# Antibody Fv variants against an N-acetyltransferase domain-containing protein

The starting design was an antibody Fv modelled across the strands and neighbouring helices of its target, an N-acetyltransferase domain-containing protein. All structures and outcomes here were computed rather than measured, and real binding may differ.

Target sequence: MQIQHQDDAQQGEFFILNDQGDRIAEFNYIWQGPEKFVANHTWVDDSLRGQGVARKLLDAAVEFARQKHVKIVPICSYVEVMFRRDKSLADVAA

Starting design: VH: QVQLVQSGAEVKKPGASVKVSCKAFGYTFTINFMHWVRQAPGQGLEWVGWIFPYDGHAKYAQKFQGRVTMTRDTSISTAYMELSRLRSDDTAVYYCARRIYRLGGGAKEVWGQGTMVTVSS VL: DIQMTQSPSSVSASVGDRVTIACRASQDIYDALNWYQQRPGKAPQLLIYAADNLQSGVPSRFSGSGSGTDFTLTINSLQPEDFATYYCQQELFDLQTFGGGTKLEIK

A model of the two together, with the target as the first chain:
């Protein structure tokens, strides 16, 4: 499974396709100025739950935020939970 | 002074549709989910779905798929929930609710006052 | 979809008692579990978020525990104002599900 990334300077996503080209996981965000983006939706297909896929998407988004020197606003419940529980993410938490 | 104000009570006949509005005050409407939850008299809480007002993307509980539509008008900070082909077991109070999480400060959650929808012949 | 099984459906207790309410999820929801209190005629109010975090303004006699599939709400030293119905709610990913509720009646 490869994580793909699209960003059109207003919003973006990290996502995964299965071998048939179907979306099976995604992490969506919206830019709110140049210094932060809002993580508004994380979704993983039921067949993939329990495999750490949502965390892999989060890690990709976190690395992107670190490279851009921006913060992530955790509107999505999954991201908010992970930011509360994992202090290693504090540098990108808005 | 975060506040959600819902439209007034409605009485409908079976087979009709109802559209409930929820006007938001005191926060950034576009980047916060708006949830809809209902409660039939004497019954528990039942999640209907959410809308993300920025792009209008919505998700619905499976039970309501095909009968519910959630929309919004960002120019007036108002969300809408429309339920079609009403039946008597759709009689309930319908709430809109918004949650904002803040790191270190806990969740903030605001509920509308509720809209009673009565479906009777 | 994720189902939430809440027990008991009702409980009668005296002021000062310790009360526990359980929720079980049909799938692993990590700690994405909230507890709500609903007083008669009122909208629900959030008590606990992320399994064990007390919402601001909620008395410390309320506590939550659990992760994965099994969760508990505990009220220590029950007070008359705790008469209400309590709901758990999972919110992992894009679907939310409430438990069936527990009506707490004060003897």
């Amino acid at each position: 499974m490869q994580i793909q990334h699209q960003d059109d300077a207003q919003q973006g996503e990290f996502f995964i396709l299965n071998d048939q080209g179907d979306r099976i996981a995604e992490f969506n965000y919206i830019w709110q100025g140049p210094e932060k983006f809002v993580a508004n939706h994380t979704w993983v297909d039921d067949s993939l739950r329990g495999q750490g896929v949502a965390r892999k998407l989060l890690d990709a988004a976190v690395e992107f935020a670190r490279q851009k020197h921006v913060k992530i606003v955790p509107i999505c419940s999954y991201v908010e939970v992970m930011f509360r529980r994992d202090k290693s993410l504090a540098d990108v938490a808005a | 002074q975060v506040q959600l104000v819902q439209s007034g009570a409605e009485v409908k006949k079976p087979g009709a549709s109802v559209k409930v509005s929820c006007k938001a005050f005191g926060y950034t409407f576009t980047i916060n989910f708006m949830h809809w939850v209902r409660q039939a008299p004497g019954q528990g809480l039942e999640w209907v779905g959410w809308i993300f007002p920025y792009d209008g993307h919505a998700k619905y509980a499976q039970k309501f798929q095909g009968r519910v539509t959630m929309t919004r008008d960002t120019s007036i900070s108002t969300a809408y929930m429309e339920l079609s082909r009403l039946r008597s077991d759709d009689t309930a109070v319908y709430y809109c609710a918004r949650r904002i999480y803040r790191l270190g400060g806990g969740a903030k959650e605001v509920w509308g006052q509720g809209t009673m929808v009565t479906v009777s012949s | 979809d994720i189902q939430m099984t809440q027990s008991p459906s009702s409980v009668s207790a005296s002021v000062g008692d310790r009360v526990t309410i359980a929720c079980r999820a049909s799938q692993d929801i990590y700690d994405a579990l909230n507890w709500y209190q609903q007083r008669p005629g009122k909208a629900p109010q959030l008590l606990i978020y992320a399994a064990d975090n007390l919402q601001s303004g909620v008395p410390s006699r309320f506590s939550g525990s659990g992760s994965g599939t099994d969760f508990t709400l505990t009220i220590n030293s029950l007070q008359p104002e705790d008469f209400a119905t309590y709901y758990c709610q999972q919110e992992l990913f894009d679907l939310q599900t409430f438990g069936g509720g527990t009506k707490l009646e004060i003897k």

Numbering is sequential along each chain. Binder residues carry a VH or VL label, and unlabelled residues belong to the target.

VH F33, VH W50, VH F52 and VH Y54 covered a patch comprising I30, N40, H41 and I75. In CDR-L3, VL F93 lay against T42, V44, A54 and Y78, and VL E91 met S77. VL D31 formed a salt bridge with R85.

## 1. VL D31→E/A32→V

In CDR-L1, VL D31 paired with R85, while VL A32 had no lasting contact. The prediction for this mutant: probably a better binder than the start, making it the running best.

Glutamate kept the salt bridge, valine reached V81, and VL F93 added W43. Covering a hydrophobic spot on the helix plausibly helped, though neither mutation was tested alone.

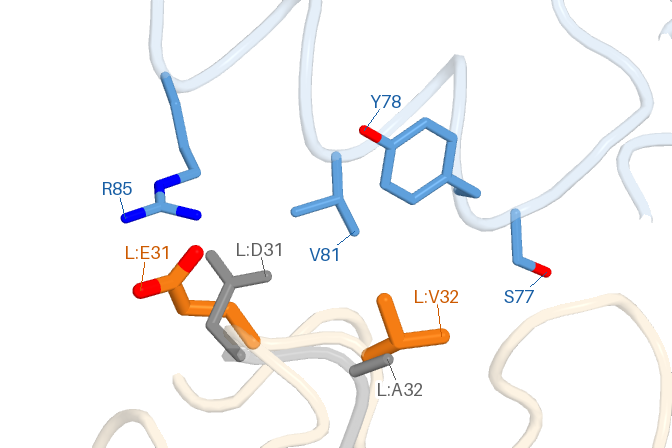
VL D31→E/A32→V, with old side chains gray, new ones orange, and target S77, Y78, V81 and R85 blue. Here and below, any dashes link polar atoms that lie close in one sampled model; the text counts only contacts that most of the models share.

## 2. VH Y54→I/VL Y49→M

VH Y54 in CDR-H2 rested on I30, and framework residue VL Y49 grazed E80. Binding was predicted to be weaker than that of the running best.

Isoleucine only skimmed Q11 and I30, methionine hardly reached S77, and VL F93 lost W43. The shorter, branched isoleucine may have replaced the ring's broad surface poorly.

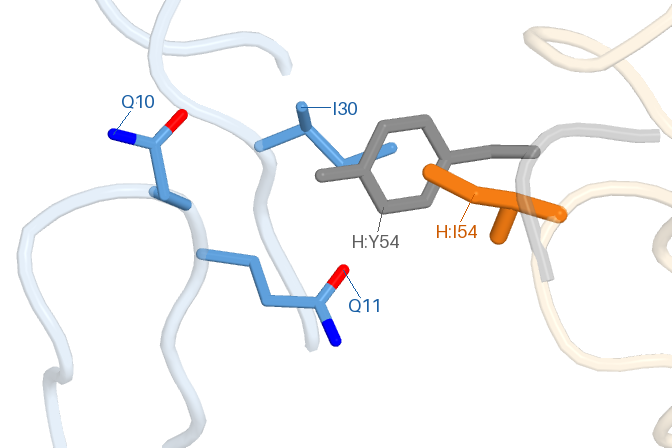
VH Y54→I beside target Q10, Q11 and I30.

## 3. VL Y30→T/L92→I

VL Y30 in CDR-L1 lay against Y78 and M82, while VL L92 in CDR-L3 brushed Y78. This mutant was modelled as a looser binder than the running best.

Neither replacement held a contact. VL D94 gained H41, but VH Y101 lost I75 and the VL E31 salt bridge broke. Removing the ring probably loosened CDR-L1 from the helix.

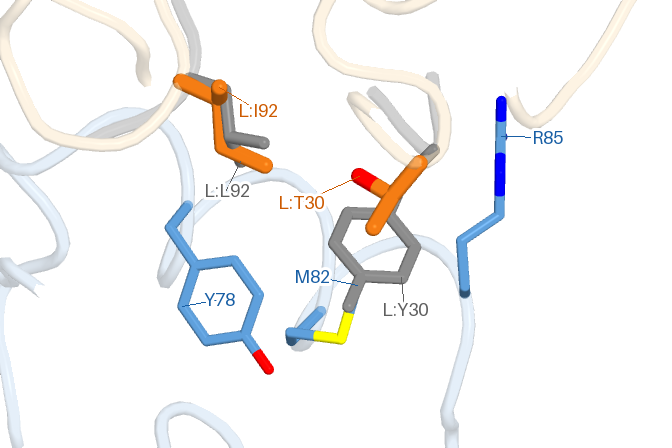
VL Y30→T/L92→I with target Y78, M82 and R85.

## 4. VH Y54→L/VL Y49→L

VH Y54 sat on I30, and VL Y49 lightly touched E80. The computed verdict on two leucines: probably a much worse binder.

Both leucines kept those contacts, so the contacts do not explain the large drop.

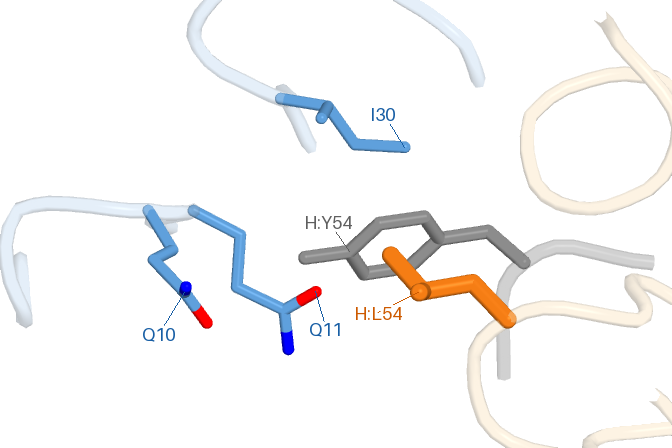
VH Y54→L near target Q10, Q11 and I30.

## 5. VH F52→N/D55→N

In CDR-H2, VH F52 covered I30 and N40, while VH D55 had no stable partner. Predicted binding was stronger than that of the running best, and both mutations were carried forward.

VH N52 only grazed N28, and VH N55 stayed free. VH F33 left N40, but VH I31 gained a backbone hydrogen bond to it, VL E31 reached V81, and VL D94 met H41. Shedding bulk and a charge may have let the Fv settle differently.

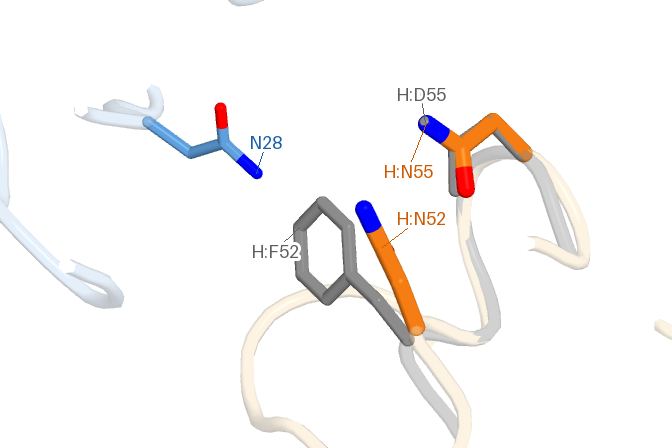
VH F52→N/D55→N near target N28, with the old binder overlaid on the new pose.

## 6. VL Y49→F/L95→V

VL Y49 skimmed E80 and R84, and VL L95 in CDR-L3 rested on W43. The mutant was expected to bind about as tightly as the running best and was not kept.

Phenylalanine packed more closely against E80 and R84, while valine fell short of W43. VL I2 also gained R49, and VL L92 gained Y78. Gains and losses may have cancelled.

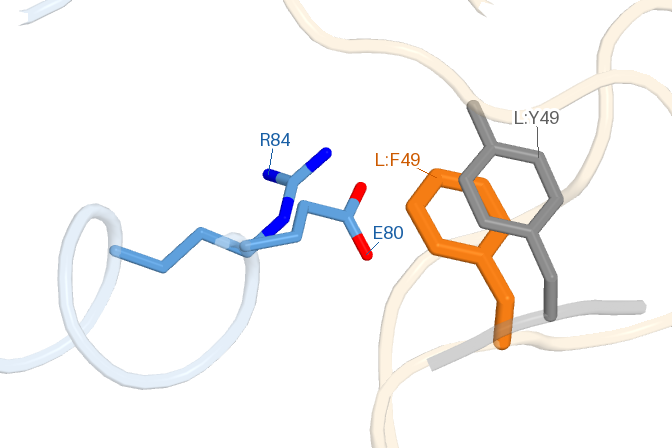
VL Y49→F beside target E80 and R84.

## 7. VH F33→R/VL F93→Y

VH F33 in CDR-H1 touched H41, and VL F93 nestled among T42, W43, V44, A54 and Y78. The prediction here: probably a worse binder.

Arginine kept H41, adding a salt bridge to E26 and a hydrogen bond to N28, and VH K59 paired with D45. Tyrosine traded T42 for R49. The cost of stripping water from the new charge or hydroxyl may have outweighed these polar gains.

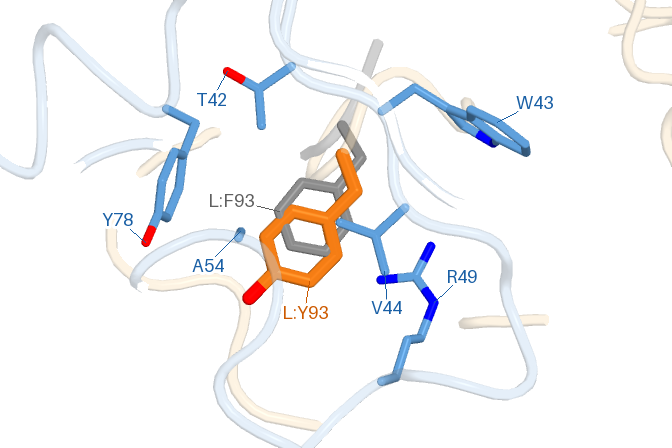
VL F93→Y among target T42, W43, V44, R49, A54 and Y78.

## 8. VL F93→Y/D94→L

VL F93 occupied the same pocket, and VL D94 hydrogen-bonded to H41. Computed binding was weaker than that of the running best.

Tyrosine gained R49 but lost T42 and W43. Leucine touched H41, T42 and W43 but could not keep the hydrogen bond, and VL V32 left V81. Both tyrosine mutants suggested that the pocket disfavors a hydroxyl, although neither isolated it.

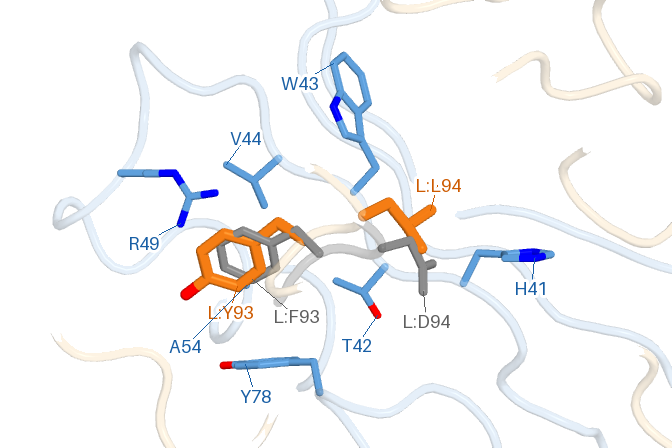
VL F93→Y/D94→L with target H41, T42, W43, V44, R49, A54 and Y78.

## 9. VH Y54→E/VL E91→S

VH Y54 now hydrogen-bonded to D8 and leaned on Q11, while VL E91 hydrogen-bonded to S77. The result was modelled as a far looser binder than the running best.

VH E54 made only a hydrogen bond to Q11, and VL S91 lost hold of the target. A carboxylate near acidic D8 and the missing S77 bond could both have contributed.

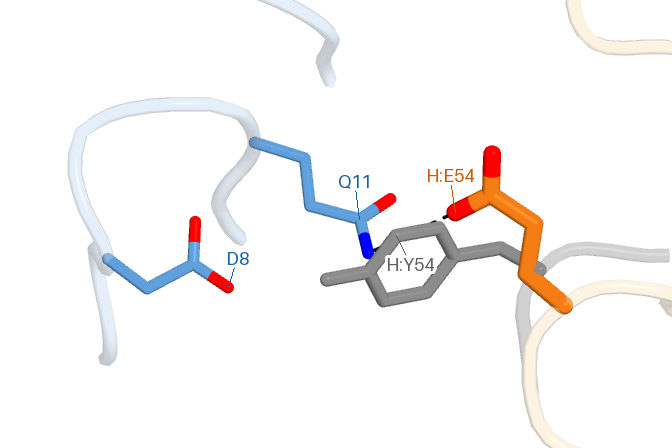
VH Y54→E near target D8 and Q11.

## 10. VH W50→N/K59→L

In CDR-H2, VH W50 contacted H41 and VH K59 lay against W43. The computed verdict: probably a neutral change, so the running best stood.

Both contacts vanished, while VH I31 gained V38 and VH L103 gained P74 and E80. Either the old contacts contributed little or the new ones compensated.

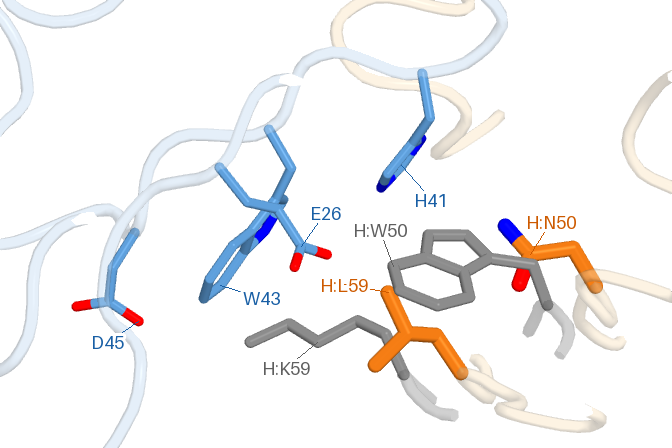
VH W50→N/K59→L with target E26, H41, W43 and D45.

## 11. VH I100→L/VL F93→L

VH I100 in CDR-H3 brushed I75, and VL F93 filled its pocket beside W43. Binding was predicted to be weaker than that of the running best.

VH L100 had no lasting contact, and VL L93 kept the other pocket residues but lost W43. Leucine probably filled this site less fully than an aromatic ring, though the VH mutation may also have mattered.

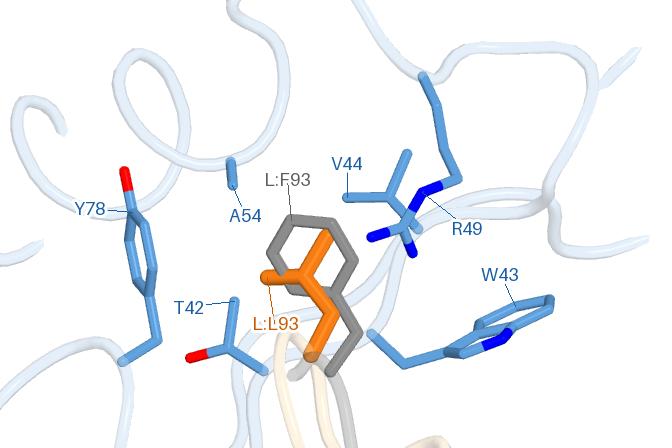
VL F93→L among target T42, W43, V44, R49, A54 and Y78.

## 12. VL Q27→E/V32→I

In CDR-L1, VL Q27 hydrogen-bonded to R49 and VL V32 touched V81. This mutant was expected to bind more tightly than the running best and replaced it.

Glutamate formed a salt bridge with R49, isoleucine spanned S77, Y78 and V81, and VH I31 added Q32 and V38. Charge pairing and fuller coverage of the helix were both plausible contributors.

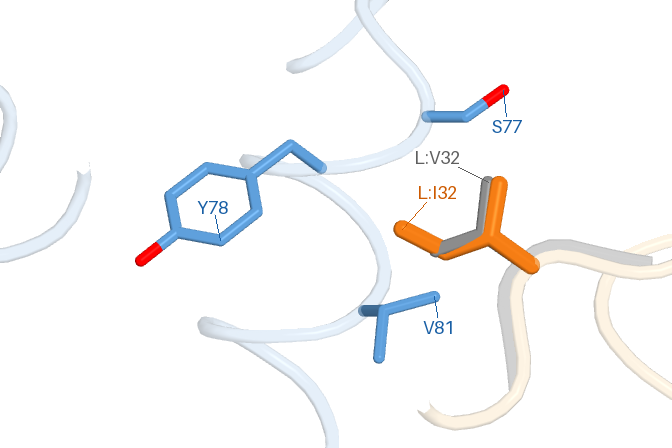
VL V32→I against target S77, Y78 and V81.

## 13. VH Y54→E/VL I32→G

VH Y54 rested on Q11 and I30, and VL I32 covered S77, Y78 and V81. The prediction for this pair: probably a much worse binder.

Glutamate scarcely reached Q11, glycine held no contact, and VL F93 lost T42 and W43. Removing packing on both chains likely outweighed gains such as a salt bridge from VL D52 to R84.

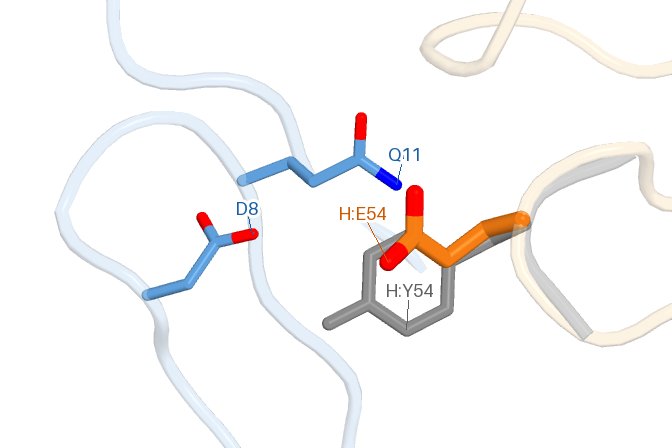
VH Y54→E near target D8 and Q11, with the old binder overlaid on the new pose.

## 14. VH Y54→K/VL I32→L

Again, VH Y54 started on Q11 and I30, and VL I32 on the helix. Modelled binding was far weaker than that of the running best.

Lysine hydrogen-bonded to Q11 but lost I30. Leucine kept isoleucine's partners, yet VL Y30 lost Y78, and VH I31 lost Q32 and V38. The missing tyrosine was the likelier cause, although leucine's different branching could also have hurt.

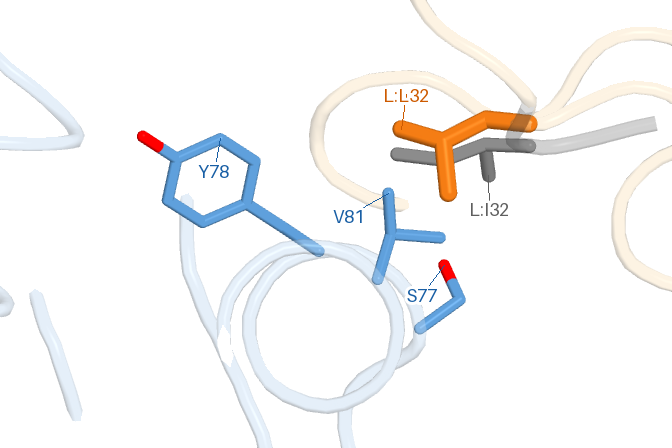
VL I32→L against target S77, Y78 and V81.

## 15. VH R102→Y/VL Y30→D

VH R102 in CDR-H3 had no regular partner, while VL Y30 lay on Y78 and M82. The mutant was predicted to be about as tight a binder as the running best and was not kept.

VH Y102 grazed P74 and E80, and VL D30 exchanged the ring's packing for a salt bridge with R85. CDR-L1 lost V81, while VH L103 gained P74, F83 and R84. Such compensation may explain why losing this tyrosine was tolerated here, unlike in mutant 3.

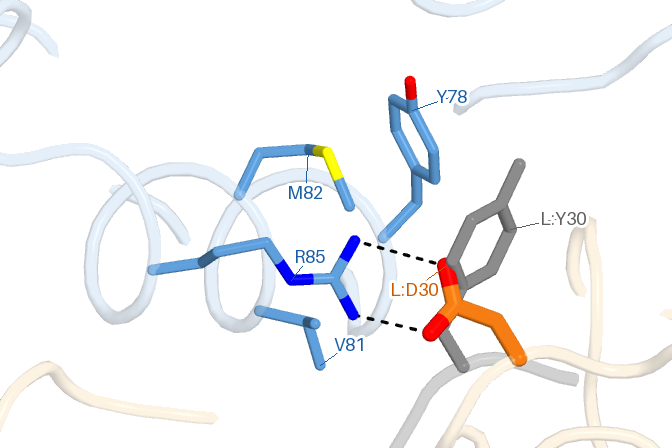
VL Y30→D with target Y78, V81, M82 and R85.

## The best design and what the target wants

Mutant 12 was the overall best, differing from the start by VH F52→N/D55→N and VL Q27→E/D31→E/A32→I. It was predicted to be a far better binder than the start, with moderate confidence in the modelled interface.

Final design: VH: QVQLVQSGAEVKKPGASVKVSCKAFGYTFTINFMHWVRQAPGQGLEWVGWINPYNGHAKYAQKFQGRVTMTRDTSISTAYMELSRLRSDDTAVYYCARRIYRLGGGAKEVWGQGTMVTVSS VL: DIQMTQSPSSVSASVGDRVTIACRASEDIYEILNWYQQRPGKAPQLLIYAADNLQSGVPSRFSGSGSGTDFTLTINSLQPEDFATYYCQQELFDLQTFGGGTKLEIK

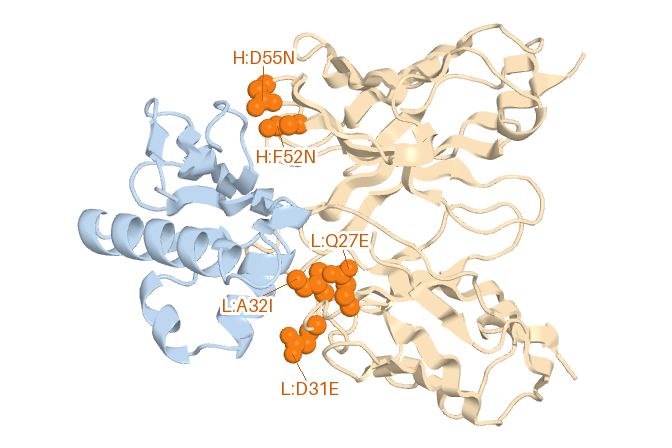
The final complex, with the target pale blue, the binder pale orange and side chains that differ from the start as orange spheres.

The predictions favor a light chain that covers hydrophobic surface and places acids around it. That means phenylalanine at VL 93 against V44, A54 and Y78, isoleucine at VL 32 against the V81 helix, and glutamates at VL 27 and VL 31 facing R49 and R85. They also favor keeping the hydrogen bonds from VL E91 to S77 and VL D94 to H41, along with tyrosine at VH 54 and the asparagine pair at VH 52 and VH 55.

Mutations came in pairs, so individual roles remain inferences. The predictions argue most consistently against replacing VH Y54 or VL F93, and also against shrinking VL 30, VL 32 or VL 91 without a compensating contact.